Designing a Minibinder Against a Weeksellaceae Helix-Turn-Helix Protein

The target was a helix-turn-helix protein from Weeksellaceae, or possibly one domain of it.

Target sequence: MLVSDTQILKLPQILKDEGRINLIKEFYEDTGIPKAWFSNVKNQEKRGRAFHFTAGQIQVILKVYNIDANWIFGIGTNVYRSGNKRLEKSL

The starting minibinder, 92 residues long: MKEKVKVKPINEIVDEDDEDDILLYVVQIEEEENVYYIYVKNPKDTGKWAVLVMGQNPKTLEGSYEKIAVVDTLEEAKEVAFKTVEERFLNQ

Predicted complex (target, then binder):
Amino acid sequence: MLVSDTQILKLPQILKDEGRINLIKEFYEDTGIPKAWFSNVKNQEKRGRAFHFTAGQIQVILKVYNIDANWIFGIGTNVYRSGNKRLEKSL
Amino acid sequence: MKEKVKVKPINEIVDEDDEDDILLYVVQIEEEENVYYIYVKNPKDTGKWAVLVMGQNPKTLEGSYEKIAVVDTLEEAKEVAFKTVEERFLNQ
Repeated sequence: MLVSDTQILKLPQILKDEGRINLIKEFYEDTGIPKAWFSNVKNQEKRGRAFHFTAGQIQVILKVYNIDANWIFGIGTNVYRSGNKRLEKSL
Repeated sequence: MKEKVKVKPINEIVDEDDEDDILLYVVQIEEEENVYYIYVKNPKDTGKWAVLVMGQNPKTLEGSYEKIAVVDTLEEAKEVAFKTVEERFLNQ
């Protein structure tokens, strides 16, 4: 289990709890990442078979939700980039 | 050699909150190569079963997700899943 796996598995619920999405399925739709992909990542240790989010999937997540890459990789504690306030104004 | 391909039959619900999505097979082609997951899915309201293949190379992280059939019943979906495993992974 990579740190990026752990962070991304948590992220849909974080976004929902903060009102940034209304339904978990919006995450799958907004990013193009299938729910089953999440299941494969979640269960990789139980199945003894590595399965990870791709670099392209991570890039989409960072762009769509203005996520801090340092948080994805477990280096920083801020979920969102510091420019999040400015992105909100560019609606 | 066909012995290089390992097929693990499973019957596991993908999401406990959404029982219509079932993992049937995990296929590993050599330790270093792609792993494939064969699913069947009955989205609520459709009354149909989709058969899906999802794969990834764990070294490069390149992956794929493919709907290979839509059928009327779970039994038909299981048959398609089995035949897909046979034709794509065992009959080389």

The site on the target combined a largely nonpolar patch (Pro34, Ala36, Trp37 and Phe51) with polar Ser39, Asn40 and His52 and positively charged Lys35, Arg47 and Arg49. The binder met it mainly through beta strands. All structures and binding effects described here were predicted, and none were measured. Below, residues belong to the binder unless identified as the target's.

1. The first mutant combined D15F and Y37K. Loop residue Asp15 had grazed target Lys35, while Tyr37, on strand 4, had rested against target Asn40, Arg47 and Phe51. With these mutations, the binder was predicted to bind far less avidly than the parent sequence. No reliable pose emerged. Lysine may have been repelled by the target's arginines, although D15F could also have contributed.

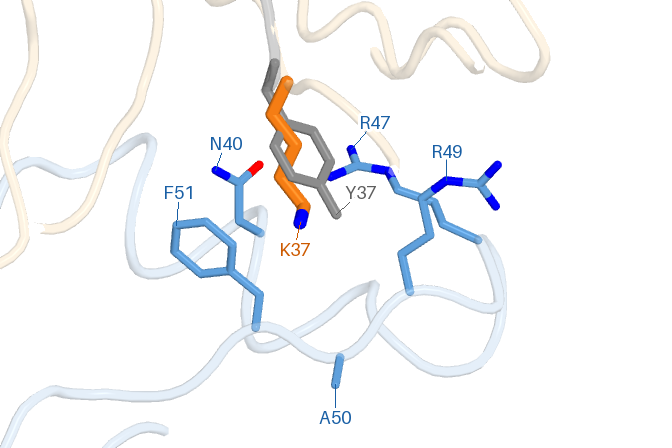
Y37K near target Asn40, Arg47, Arg49 and Phe51, with the old side chain gray, the new one orange and target residues blue. Here and below, any dashes link polar atoms that lie close in one sampled model; the text counts only contacts that most of the models share.

2. D21Q changed a loop residue that had brushed target Lys35, and L61Q changed a strand 6 residue lying against target His52. The mutant was predicted to bind about as well as the parent sequence, which was retained. Gln21 skimmed target Lys35 and Ala36, and Gln61 still met the histidine, suggesting that this contact did not require leucine.

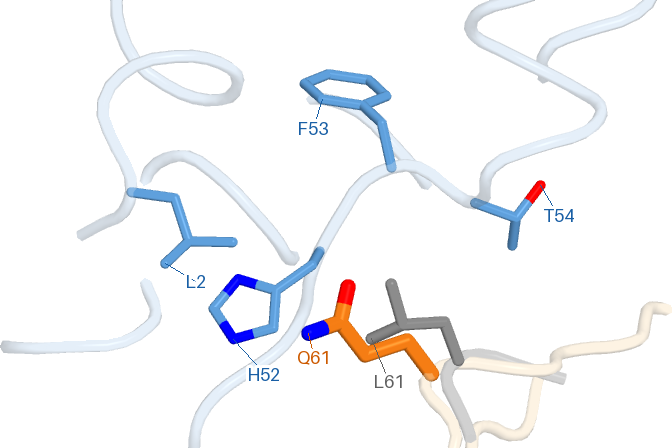
L61Q near target His52, Phe53 and Thr54.

3. Y37Q removed the ring that lay against target Asn40, Arg47 and Phe51, while G63I replaced a strand 6 glycine just touching target Trp37. Together they seemed to diminish predicted affinity sharply. The binder could not be placed with confidence. Isoleucine may have crowded the interface, but its effect could not be separated from the loss of tyrosine.

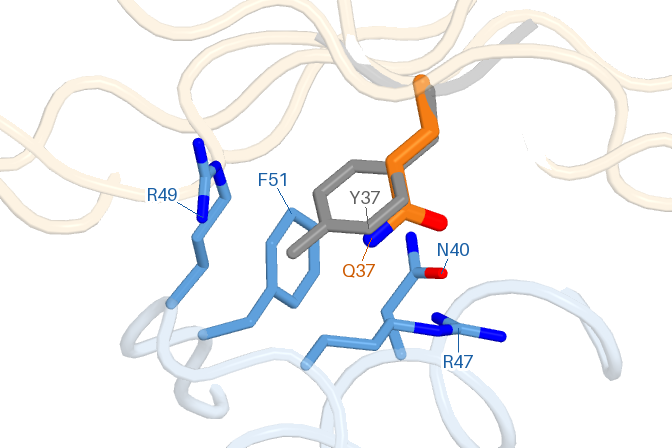
Y37Q near target Asn40, Arg47, Arg49 and Phe51.

4. L61V alone shortened the side chain resting on target His52. The binder was expected to bind much as before, and the parent sequence stayed. Valine kept the histidine contact, which apparently needed little bulk. Elsewhere, Asp15 settled against target Lys35, and Leu23 left target Arg47.

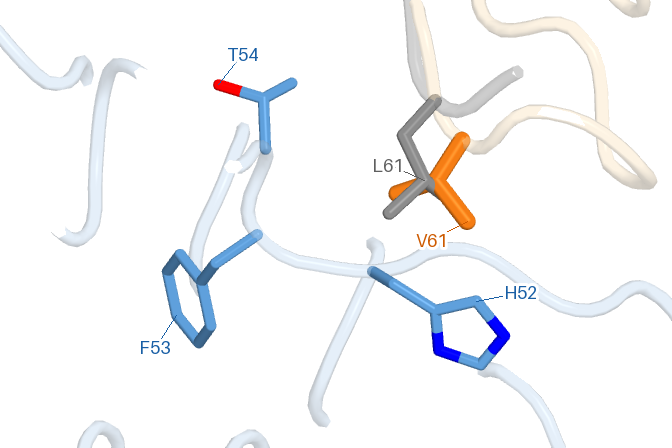
L61V beside target His52, Phe53 and Thr54.

5. Q56I came with L61R. Gln56, on strand 5, had contacted target Phe51 and His52 and hydrogen-bonded to the latter's backbone, while Leu61 had touched the same histidine. The mutant was predicted to bind less avidly than the parent sequence. Its pose was uncertain. An isoleucine side chain cannot make that hydrogen bond, and arginine added positive charge near an already basic site, so either could have been responsible.

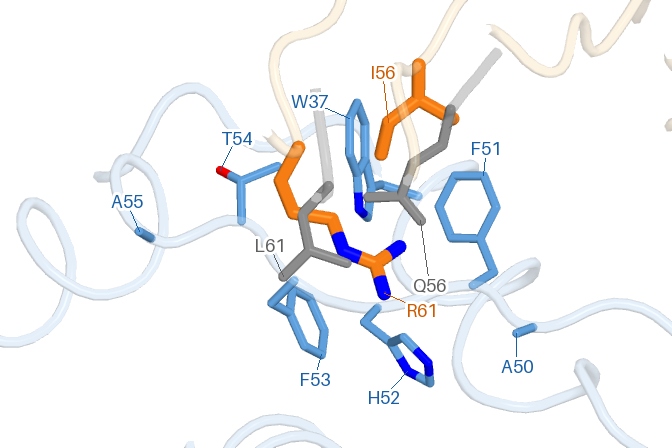
Q56I and L61R near target Trp37, Phe51, His52 and Thr54.

6. Y37D replaced the tyrosine contacting target Asn40, Arg47 and Phe51, and L61T replaced the leucine on target His52. The pair seemed to leave computed affinity intact and was not carried forward. Asp37 hydrogen-bonded to target Asn40 and formed a salt bridge with target Arg49, while Thr61 kept the histidine contact. The new bonds perhaps offset losing the ring, along with the contacts of Gln28 with target Arg49 and Met54 with target Pro34.

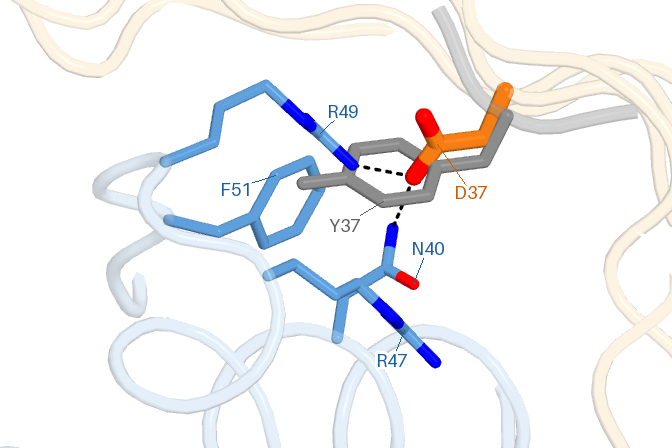
Y37D near target Asn40, Arg47, Arg49 and Phe51.

7. M54L altered a strand 5 residue nestled against target Pro34, Ala36 and Trp37. With it, the binder was predicted to bind more avidly, and this mutant became the parent sequence. Leu54 contacted target Ala36, Trp37 and Phe51, and its branched, less flexible side chain probably fitted this nonpolar patch better. Tyr65 gained a hydrogen bond to the backbone of target Gly32, although Val35 and Tyr37 lost contact with target Arg49 and Arg47, respectively.

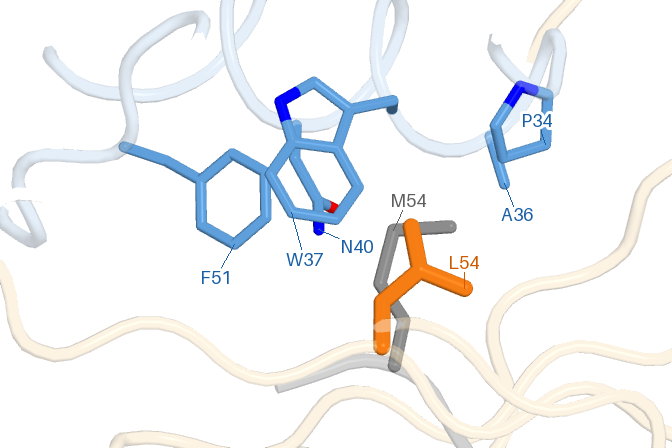
M54L among target Pro34, Ala36, Trp37 and Phe51.

8. Q56L replaced the glutamine that lay against target Phe51 and hydrogen-bonded to the backbone of target His52. The mutant was expected to bind far less avidly than the parent sequence. No dependable pose was found. Leucine is similar in size but lacks the amide, so this single mutation pointed to the hydrogen bond as an important anchor.

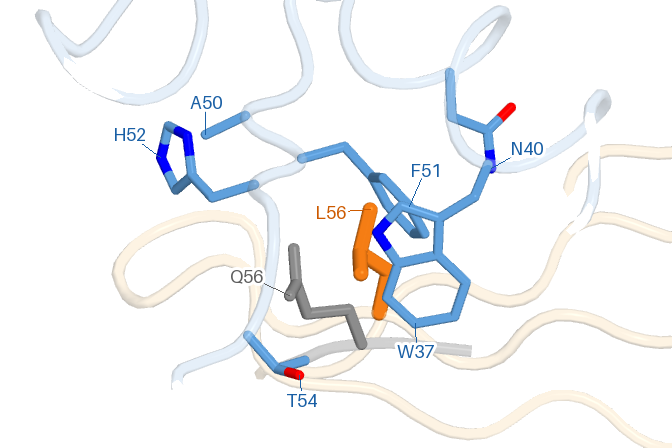
Q56L near target Trp37, Phe51 and His52.

9. P58E was paired with Y65H. Loop residue Pro58 had made no lasting contact, whereas Tyr65, on strand 6, had touched target Pro34 and Trp37 and bonded to the backbone of target Gly32. The mutations seemed to enhance predicted affinity, and both entered the parent sequence. His65 kept the packing without the hydrogen bond, Glu58 just reached target Arg49, and Val35 regained that arginine. Charge attraction or a better fit of the smaller ring could have explained the gain.

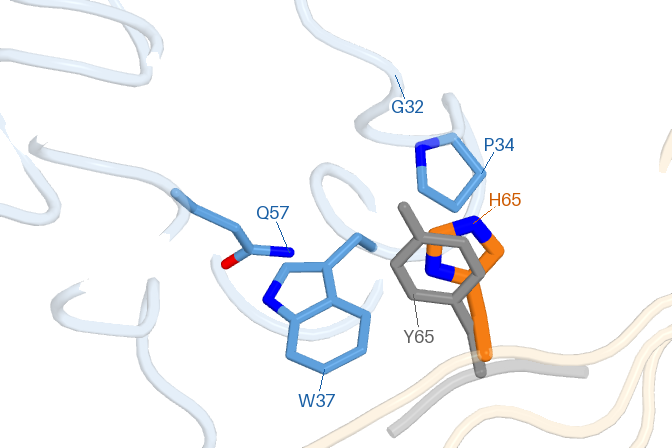
Y65H near target Gly32, Pro34 and Trp37.

10. E62S and G63I changed neighbours on strand 6. Both old residues had lightly touched target Thr54, and Gly63 had also brushed target Trp37. With these mutations, the binder was expected to bind far less avidly. It had no convincing pose. Both mutants containing G63I had now fared badly, suggesting little room for a bulky side chain, although that mutation was not tested alone.

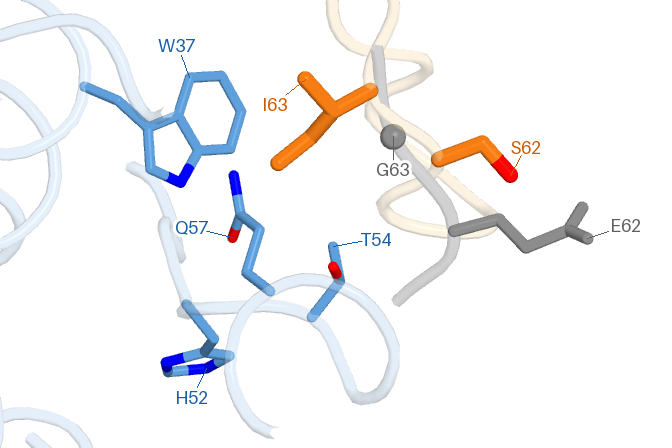
G63I and E62S near target Trp37, His52, Thr54 and Gln57.

11. E12R reversed the charge of a strand 2 residue salt-bridged to target Arg47, while L61V again shortened the leucine on target His52. The mutant was predicted to bind about as well as the parent sequence, which was kept. Val61 held its contact, Gln56 lost its packing against target His52, and Arg12 sat near the like charges of target Lys46 and Arg47. These contacts did not explain the tolerance.

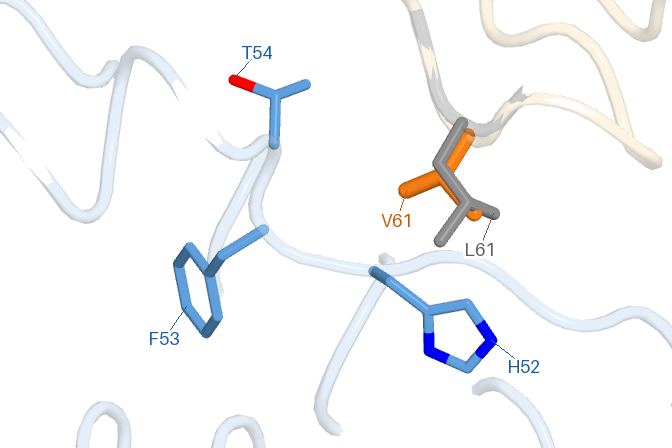
L61V alongside target His52, Phe53 and Thr54.

12. D15S and V26M replaced residues with only glancing contacts, Asp15 with target Lys35 and Val26, on strand 3, with target Arg49. They seemed to enhance modelled affinity, and the mutant became the parent sequence. Ser15 had no stable partner, but Met26 lay against the arginine, plausibly because of its longer reach. New hydrogen bonds joined Glu16 to target Tyr28, the Glu19 backbone to target Lys35, and Tyr39 to the backbone of target Ala36.

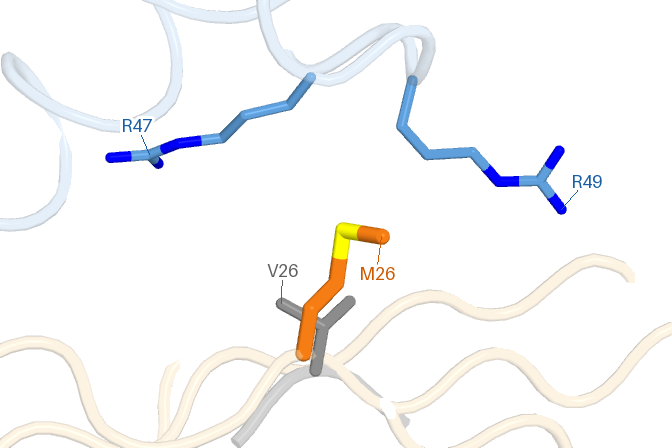
V26M near target Arg47 and Arg49.

13. M26V removed the methionine resting on target Arg49 while keeping Ser15. With this reversal, the binder was predicted to bind less avidly, so Met26 stayed. Valine made no persistent contact, and Asp21, Val35 and Tyr37 lost packing against target Lys35, Phe51 and Arg47, respectively. This isolated a benefit of methionine, probably from its length.

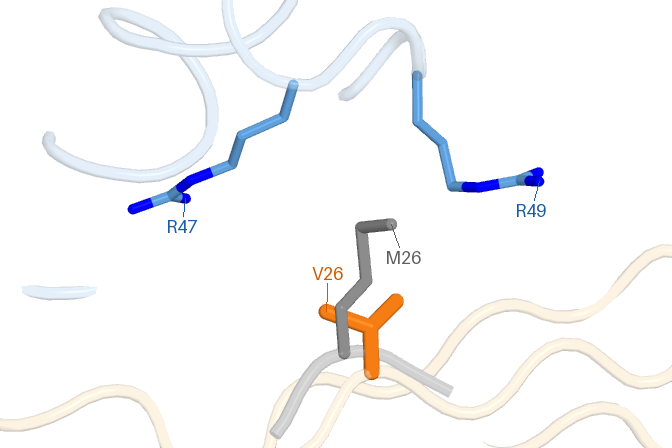
M26V near target Arg47 and Arg49.

14. D21K accompanied V35P. Asp21 had by now formed a salt bridge with target Lys35, and Val35, on strand 4, had contacted target Arg49 and Phe51. The mutant was expected to bind far less avidly than the parent sequence. Its placement was unresolved. Proline, lacking a backbone amide hydrogen, may have disrupted the sheet, and the new lysine may have repelled target Lys35.

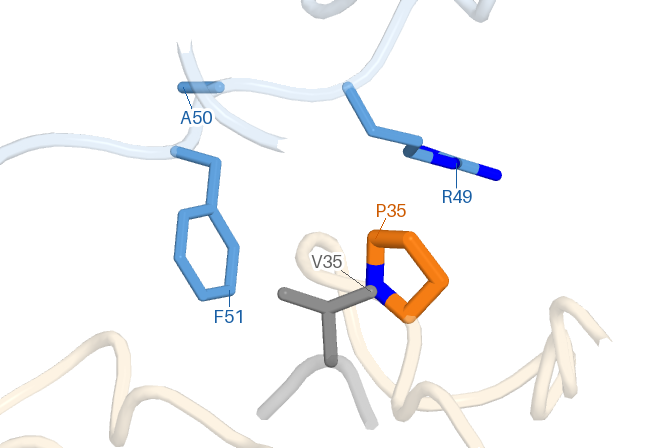
V35P near target Arg49, Ala50 and Phe51.

15. E12N and D20Y replaced two acidic residues. Glu12 had formed salt bridges with target Lys46 and Arg47, and loop residue Asp20 had grazed target Lys35. The pair seemed to diminish predicted affinity greatly. The pose shifted, neither new residue held a contact, and Glu16, Glu19 and Asp21 lost interactions with the target. Since E12R had been tolerated, disturbance of the loop by D20Y was a plausible, unproven cause.

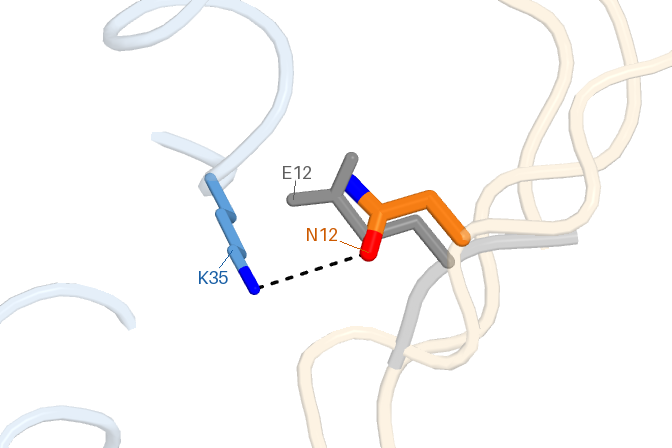
E12N shown with target Lys35.

16. Y25A, on strand 3, and E32G, in a loop, trimmed residues that had made no consistent contact with the target. With both, the binder was expected to bind more avidly, and they were kept. Ala25 and Gly32 only skimmed target Arg47 and Arg49, respectively. Ile10 gained contact with target Arg47 and Leu23 with target Lys35 and Ala36, while Glu16, Glu19 and Asp21 lost earlier interactions. Removing bulk may have let the binder settle differently, but neither mutation could be credited alone.

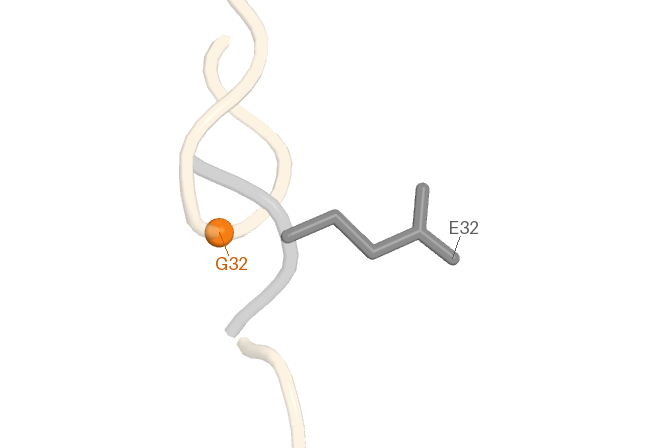
E32G, with no target residue close enough to be drawn.

This last mutant was the best design overall and was predicted to bind far more avidly than the start, with a confidently modelled interface. It carried D15S, Y25A, V26M, E32G, M54L, P58E and Y65H.

Final sequence: MKEKVKVKPINEIVSEDDEDDILLAMVQIEEGENVYYIYVKNPKDTGKWAVLVLGQNEKTLEGSHEKIAVVDTLEEAKEVAFKTVEERFLNQ

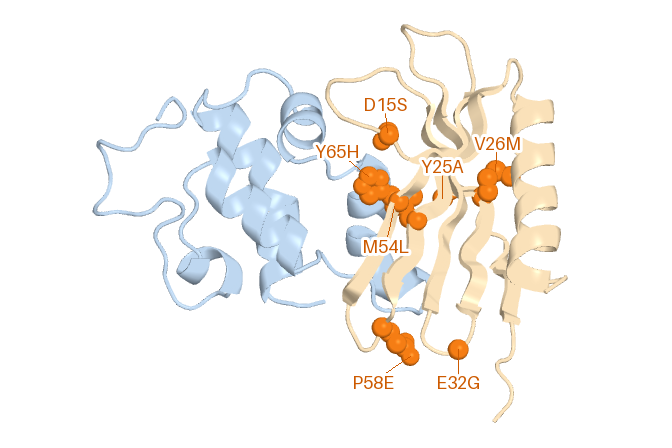
The final complex, with the target pale blue, the binder pale orange and side chains that differ from the start as orange spheres.

The predictions favored a nonpolar centre with polar anchors. Leucine suited position 54, against target Ala36 and Trp37, and glutamine suited position 56, bonding to the backbone of target His52. Val35 and Tyr37 covered target Phe51, Tyr39 made hydrogen bonds around target Asn40, and His65 met target Pro34 and Trp37. Methionine was preferred to valine at 26, although its arginine contact did not persist in the final model. Small residues at 25 and 32 were favored as a pair, while position 61 accepted glutamine, valine or threonine.

Around this centre, the favored design set acidic residues against basic ones, with Glu12 at target Lys46 and Glu30 and Glu58 at target Arg49, although the charge at 12 appeared dispensable. The predictions argued most directly against a nonpolar replacement for Gln56. From paired mutations only, they also disfavored bulk at 63, proline at 35, lysine at 21 or 37, and aromatic residues at 15 or 20.